# Editing a minibinder against a DUF4920 protein

The target is a DUF4920 domain-containing protein from Flavobacteriales, possibly a single domain of it.

Target sequence: MKNILYILALSIIIFSCKNEKSDEKTVVEAEEIAINYQTFGDEITDENVLSKEEIVEKYKSLKPGDTVNLKFATNVKEVCQKKGCWMKVGMGDDEAMVRFKDYGFFMPKDIAGQEIIVNGKAYVEEMSVEDQRHYAEDGGKTAEEIAAITEPKRTLAFEADGVLIPEIEKQ

Its site combines strands, a helix and loops, with hydrophobic and aromatic side chains lying among charged ones. The binder is a 75-residue miniprotein.

Starting binder: MDEKFEKRMRLFKYYLKMKFPFPPSPEDMEELFEEFYEENPELFKGDPPPDFESPEVRKFLEENYPDLLEALKKQ

In silico complex, binder last:
């Protein structure tokens, strides 16, 4: 009895009210029914995509100078409000900063909060304490301010060659 | 290019490296240049900031961000 009728009614009504949405399959109706992708850059698939947890672990193993070609799922935290020339994406409690290969494509400015798939090169940039202190000294920082610089600055980076943005709508 | 301009451009490169792990896009570069001057008025005490389109700034961009200028030419 909780067969196609309930799923159909739930589709209409969850849109109105279905008591025991059993699991992700029913919730996936929003994605399954309406999921198409806007594609940016190269054509990529939604297959063999690292999860949000897997990409966090991959970044932990990267050293400055390493690059790894990866495809992963993430959420958009922020997009450049000029032309979408960069974005910040979720990386656990941290974030990664994304640029687009050769400036060949840009993101819509209004996608913060969306789940996306990105393909490209993962890497880490690190600025040493010595370099940070050198620039701070050139910038006229006080000895106290310079002495407060005690840790390398590590930044998670990604050069995307393709992005999929789901059209998350119930149609 | 004089010594004062060169110091300001070194500081601008540092400013950019603190914000981005990669060179900014052409569209971002001009805005970041303006923001750098706005946030650091003491560096320009008594001097107007150089025009972003000036030959000195263009030479700095060619030497330090050649891919930026290449991208601009394709537009």

Every structure and binding effect here is computed and, however plausible, has not been measured. Each variant is compared with the baseline, the best design so far. Residues named below belong to the binder if numbered up to 75, and otherwise to the target.

## Variant 1: p.Pro21Met, p.Pro23Trp

Q: What comes of replacing two loop prolines?

A: The variant underperforms in silico. Pro21 lay against target Met97, Glu125, Thr155 and Ala157, while Pro23 made a backbone hydrogen bond to Tyr103. No reliable binding position emerges now, perhaps because proline's rigidity shaped the loop.

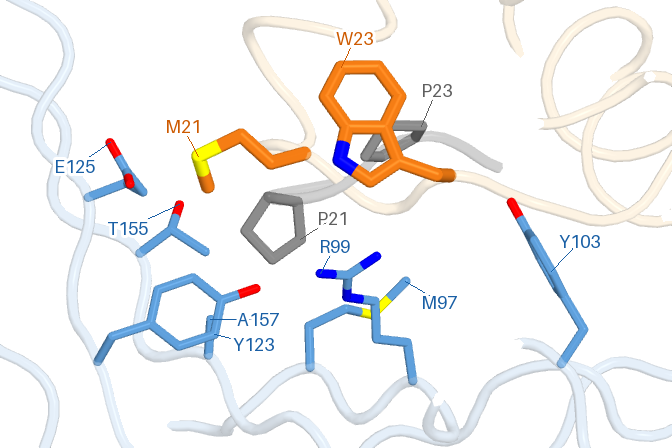
Edits p.Pro21Met and p.Pro23Trp, with old side chains gray, new ones orange and target residues, including Met97 and Tyr103, blue. Throughout, dashed lines are the polar contacts of just the one model drawn; the text follows the consensus of the predictions, so the two can differ.

## Variant 2: p.Asp28Gly

Q: Does removing this helix 2 side chain matter?

A: Predicted binding is about the same, and the baseline stays. Asp28 only grazed the target around Cys80 and Cys85, as does glycine, suggesting that the aspartate contributed little.

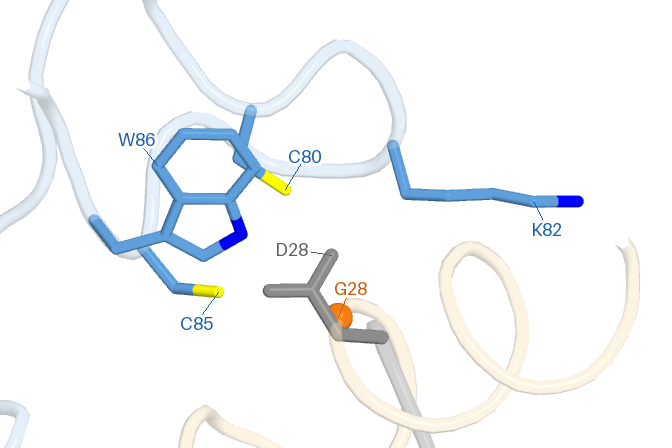
Edit p.Asp28Gly with target Cys80, Lys82, Cys85 and Trp86.

## Variant 3: p.Phe22Glu, p.Ser25Phe, p.Glu31Trp

Q: How do these loop and helix 2 edits fare?

A: They come out behind in the prediction. Phe22 touched target Trp86, Met97, Val98 and Arg99, Ser25 met Cys85 and Tyr103, and Glu31 formed a salt bridge with Lys82. The variant cannot be placed confidently, and no single edit can be blamed.

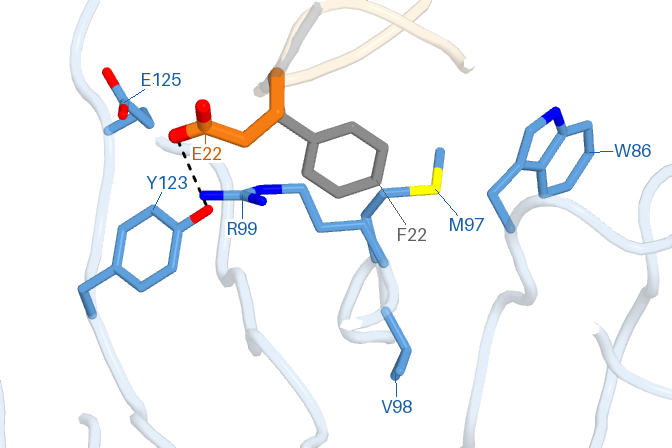
Edit p.Phe22Glu with target Trp86, Met97, Val98 and Arg99.

## Variant 4: p.Leu11Glu, p.Lys19Thr, p.Glu31Val

Q: What if charges change on helices 1 and 2?

A: This variant is expected to be a stronger binder and becomes the baseline. Leu11 rested against target Asp138 and Gly139, whereas Glu11 only brushes Gly139. Position 19 still skims Met97, and Val31 keeps contact with Lys82 without the salt bridge. These contacts do not readily explain the gain.

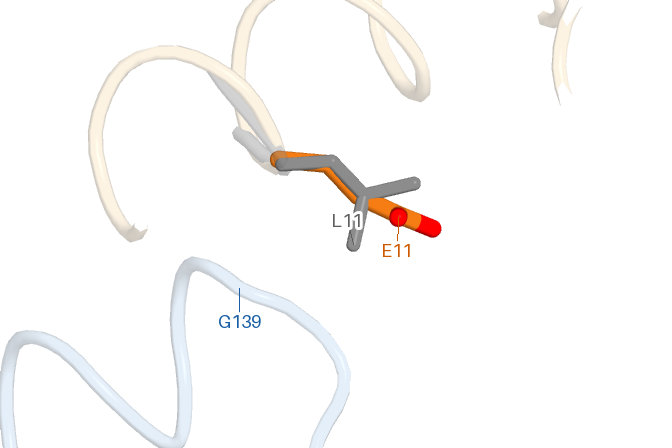
Edit p.Leu11Glu with target Gly139, the old binder laid onto the new pose.

## Variant 5: p.Phe22Leu

Q: What does leucine do in place of the loop's Phe22?

A: The design is predicted to bind more weakly. Leucine keeps target Met97 and Arg99, loses Val98, and takes over Pro21's contacts with Glu125 and Ala157. The strand surface may suit a broad, flat ring better than a branched chain.

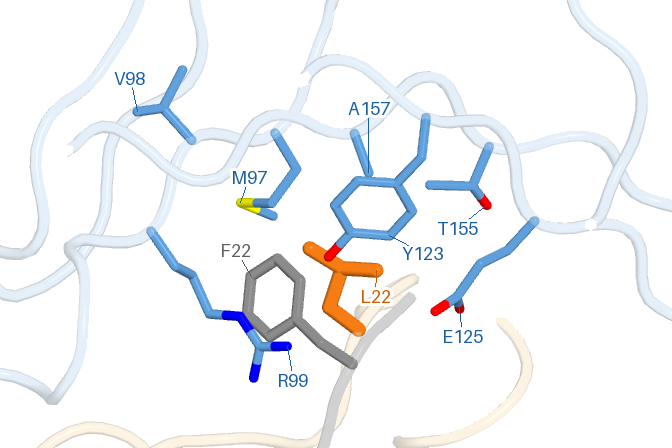
Edit p.Phe22Leu with target Met97, Val98, Arg99, Glu125 and Ala157.

## Variant 6: p.Phe22Lys

Q: And lysine at the same position?

A: It underperforms in silico, with no dependable placement. A positive charge probably fits poorly where the ring met target Met97, Val98 and the likewise positive Arg99. Phe22 stays.

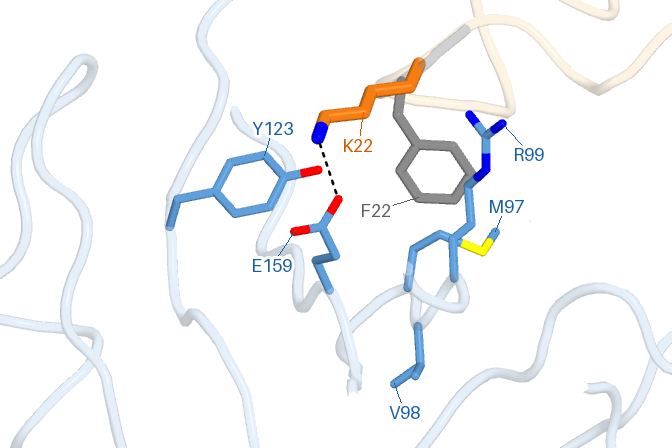
Edit p.Phe22Lys with target Met97, Val98 and Arg99.

## Variant 7: p.Asp28Val

Q: How does valine compare with aspartate in helix 2?

A: Valine comes out ahead in the prediction and is kept. Asp28 touched target Cys85, while Val28 also reaches Tyr103 and Phe106. Since glycine made little difference earlier, added hydrophobic contact is a likelier cause than charge removal.

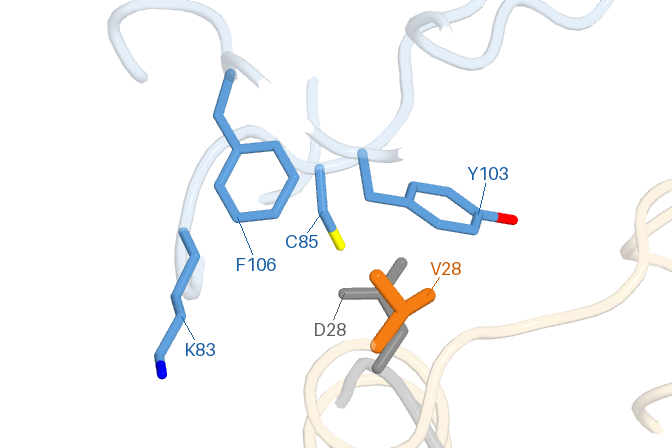
Edit p.Asp28Val with target Cys85, Tyr103 and Phe106.

## Variant 8: p.Glu35Ile

Q: What about a hydrophobic residue farther along helix 2?

A: A far weaker binder is expected. Glu35 lay against target Trp86 and hydrogen-bonded to it. Isoleucine's side chain cannot make that bond, which may explain why the binder's position becomes uncertain.

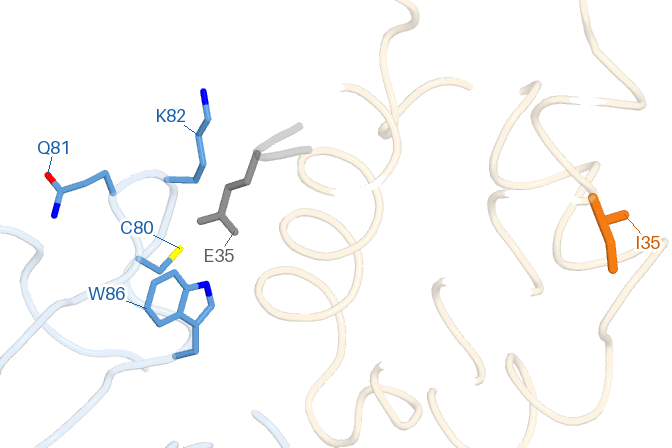
Edit p.Glu35Ile with target Lys82 and Trp86, the variant laid onto the earlier pose.

## Variant 9: p.Glu11Gln, p.Met29Leu, p.Ala71Ser

Q: What follows from edits across helices 1, 2 and 4?

A: The variant falls far behind in the prediction and finds no convincing pose. Glu11 hardly reached target Gly139, and Met29 and Ala71 had no consistent target partners. Contacts offer no explanation, though the binder's own fold could be affected.

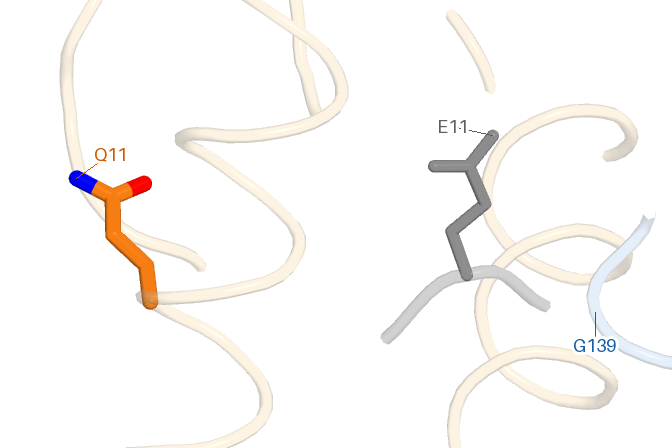
Edit p.Glu11Gln with target Gly139, the variant laid onto the earlier pose.

## Variant 10: p.Glu11Gln, p.Lys13Ile

Q: What happens when two helix 1 residues become neutral?

A: The pair outperforms in silico and joins the baseline. Gln11 settles against target Gly139, and Ile13 meets Tyr135, where Lys13 had no lasting contact. Binder Tyr65 also gains a hydrogen bond to Asp138. Neutral side chains may fit this target helix better, although neither edit is tested alone.

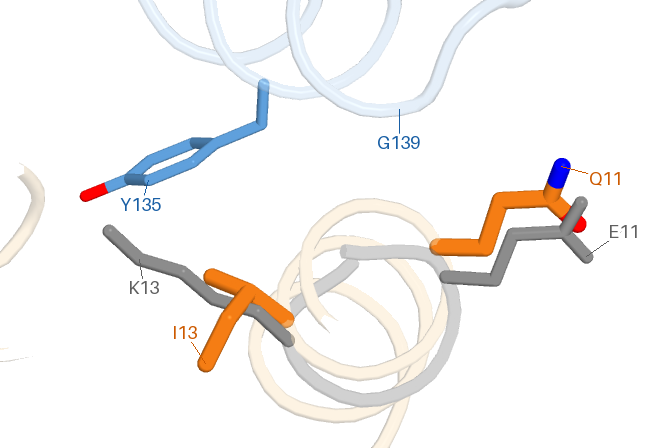
Edits p.Glu11Gln and p.Lys13Ile with target Tyr135 and Gly139.

## Variant 11: p.Pro21Thr

Q: How does threonine serve in the loop?

A: The variant is predicted to bind much more weakly. Thr21 retains target Glu125 and Thr155 but loses Met97. Its neighbors suffer too: Phe20 leaves Tyr103, and Phe22 leaves Met97 and Val98. Proline probably holds both rings in position.

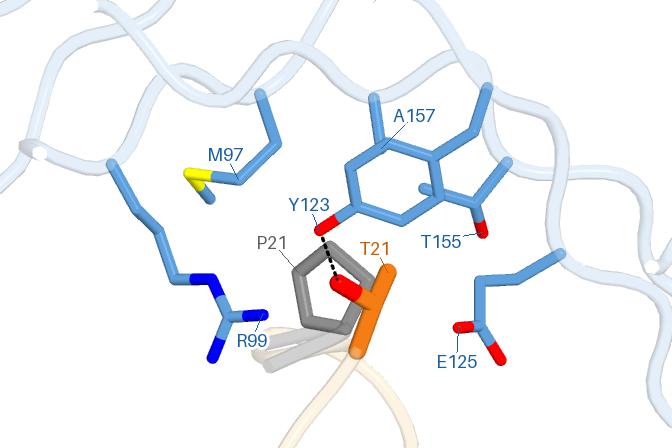
Edit p.Pro21Thr with target Met97, Glu125 and Thr155.

## Variant 12: p.Phe52Met

Q: What does methionine change in another binder loop?

A: The design is predicted to bind more tightly, so Met52 is carried forward. Neither side chain steadily contacts the target, leaving the gain unexplained.

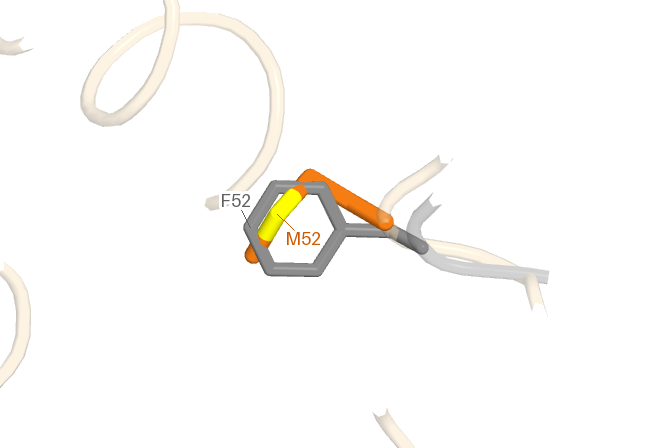
Edit p.Phe52Met, with no target residue close enough to draw.

## Variant 13: p.Lys17Arg

Q: Does it matter which positive residue sits here in helix 1?

A: Arginine comes out behind in the prediction. It keeps lysine's contact with target Tyr135 and adds a hydrogen bond, but binder Met18 loses Lys153 and Glu35 loses Trp86. Those losses may outweigh the local gain.

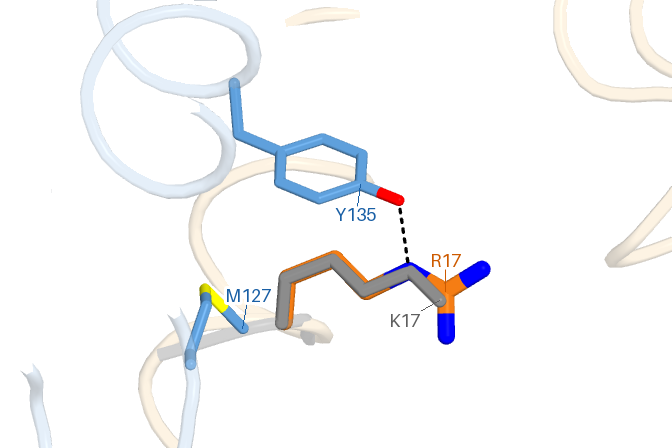
Edit p.Lys17Arg with target Met127 and Tyr135.

## Variant 14: p.Lys17Arg, p.Ser25Asn

Q: How does that arginine fare alongside a loop asparagine?

A: Together they underperform greatly in silico. Positions 17 and 25 still touch target Tyr135 and Tyr103, respectively, but Glu35 again parts from Trp86. Asparagine may add a penalty that the contacts do not reveal.

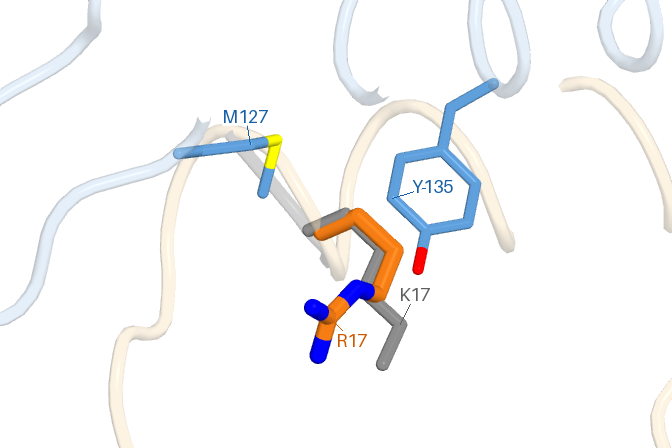
Edit p.Lys17Arg in this variant, with target Met127 and Tyr135.

## Variant 15: p.Gln11Leu, p.Ser25Pro

Q: What if Leu11 returns and the loop takes another proline?

A: The result is expected to be a much weaker binder. The edited positions keep target Gly139 and Tyr103, respectively, and Pro21 gains Ala157. However, Met18 loses Lys153, Phe20 loses Tyr103 and Phe22 loses Tyr123. Proline might distort the loop, but the edits' effects cannot be separated.

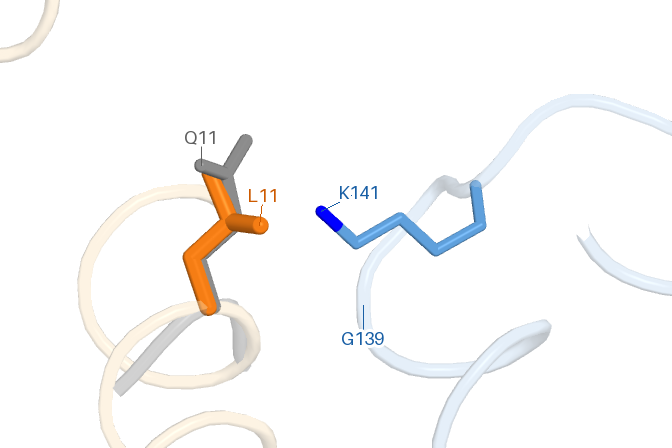
Edit p.Gln11Leu with target Gly139 and Lys141.

## Variant 16: p.Lys17Arg, p.Pro48Lys

Q: What does Arg17 do when paired with a loop lysine?

A: Weaker binding is predicted, and the baseline stands. Arg17 still meets target Tyr135, while position 48 has no regular target partner before or after. Met18 loses Lys153 and Glu35 loses Trp86, just as with arginine alone.

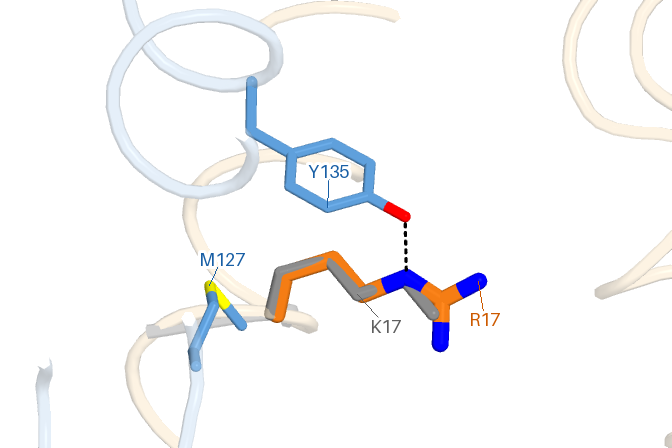
Edit p.Lys17Arg beside target Met127 and Tyr135.

## The final design and what the target wants

The best design is variant 12, which comes out far ahead of the start in the prediction and has a confidently modelled interface. Relative to the start, it carries p.Leu11Gln, p.Lys13Ile, p.Lys19Thr, p.Asp28Val, p.Glu31Val and p.Phe52Met.

Final binder: MDEKFEKRMRQFIYYLKMTFPFPPSPEVMEVLFEEFYEENPELFKGDPPPDMESPEVRKFLEENYPDLLEALKKQ

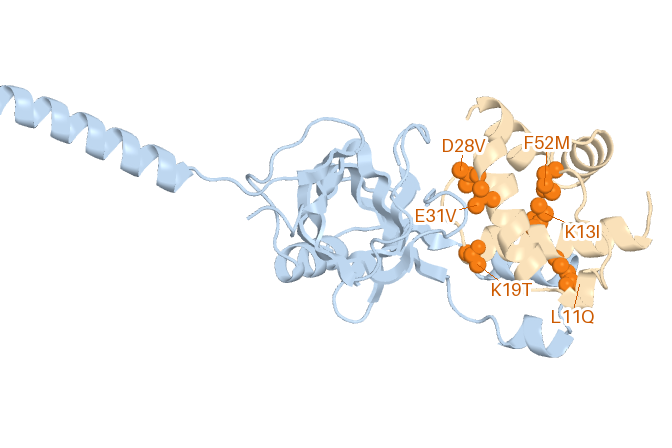
The final complex, with the target pale blue, the binder pale orange and side chains that differ from the start as orange spheres.

The predictions favor a Phe20–Pro21–Phe22 loop around target Met97, with rigid proline at 21 and an aromatic ring at 22. Nearby, Pro23's backbone and the small Ser25 engage target Tyr103.

On helix 2, they favor a small hydrophobic residue at 28 against target Cys85 and Tyr103, and a hydrogen-bonding glutamate at 35 for Trp86. Val31 also meets Cys85, while Glu27 and Glu38 pair with target Lys83 and Lys82.

On helix 1, the favored design has neutral Gln11 against target Gly139 and Arg10 paired with Asp138. Ile13, Tyr14, Lys17 and Met18 gather around target Tyr135.

The predictions argue against replacing Pro21, Phe22 or Glu35, and against arginine at 17, which accompanies the loss of Glu35's bond to Trp86 each time. Replacing Ser25 also looks risky, although it is only ever changed alongside other edits.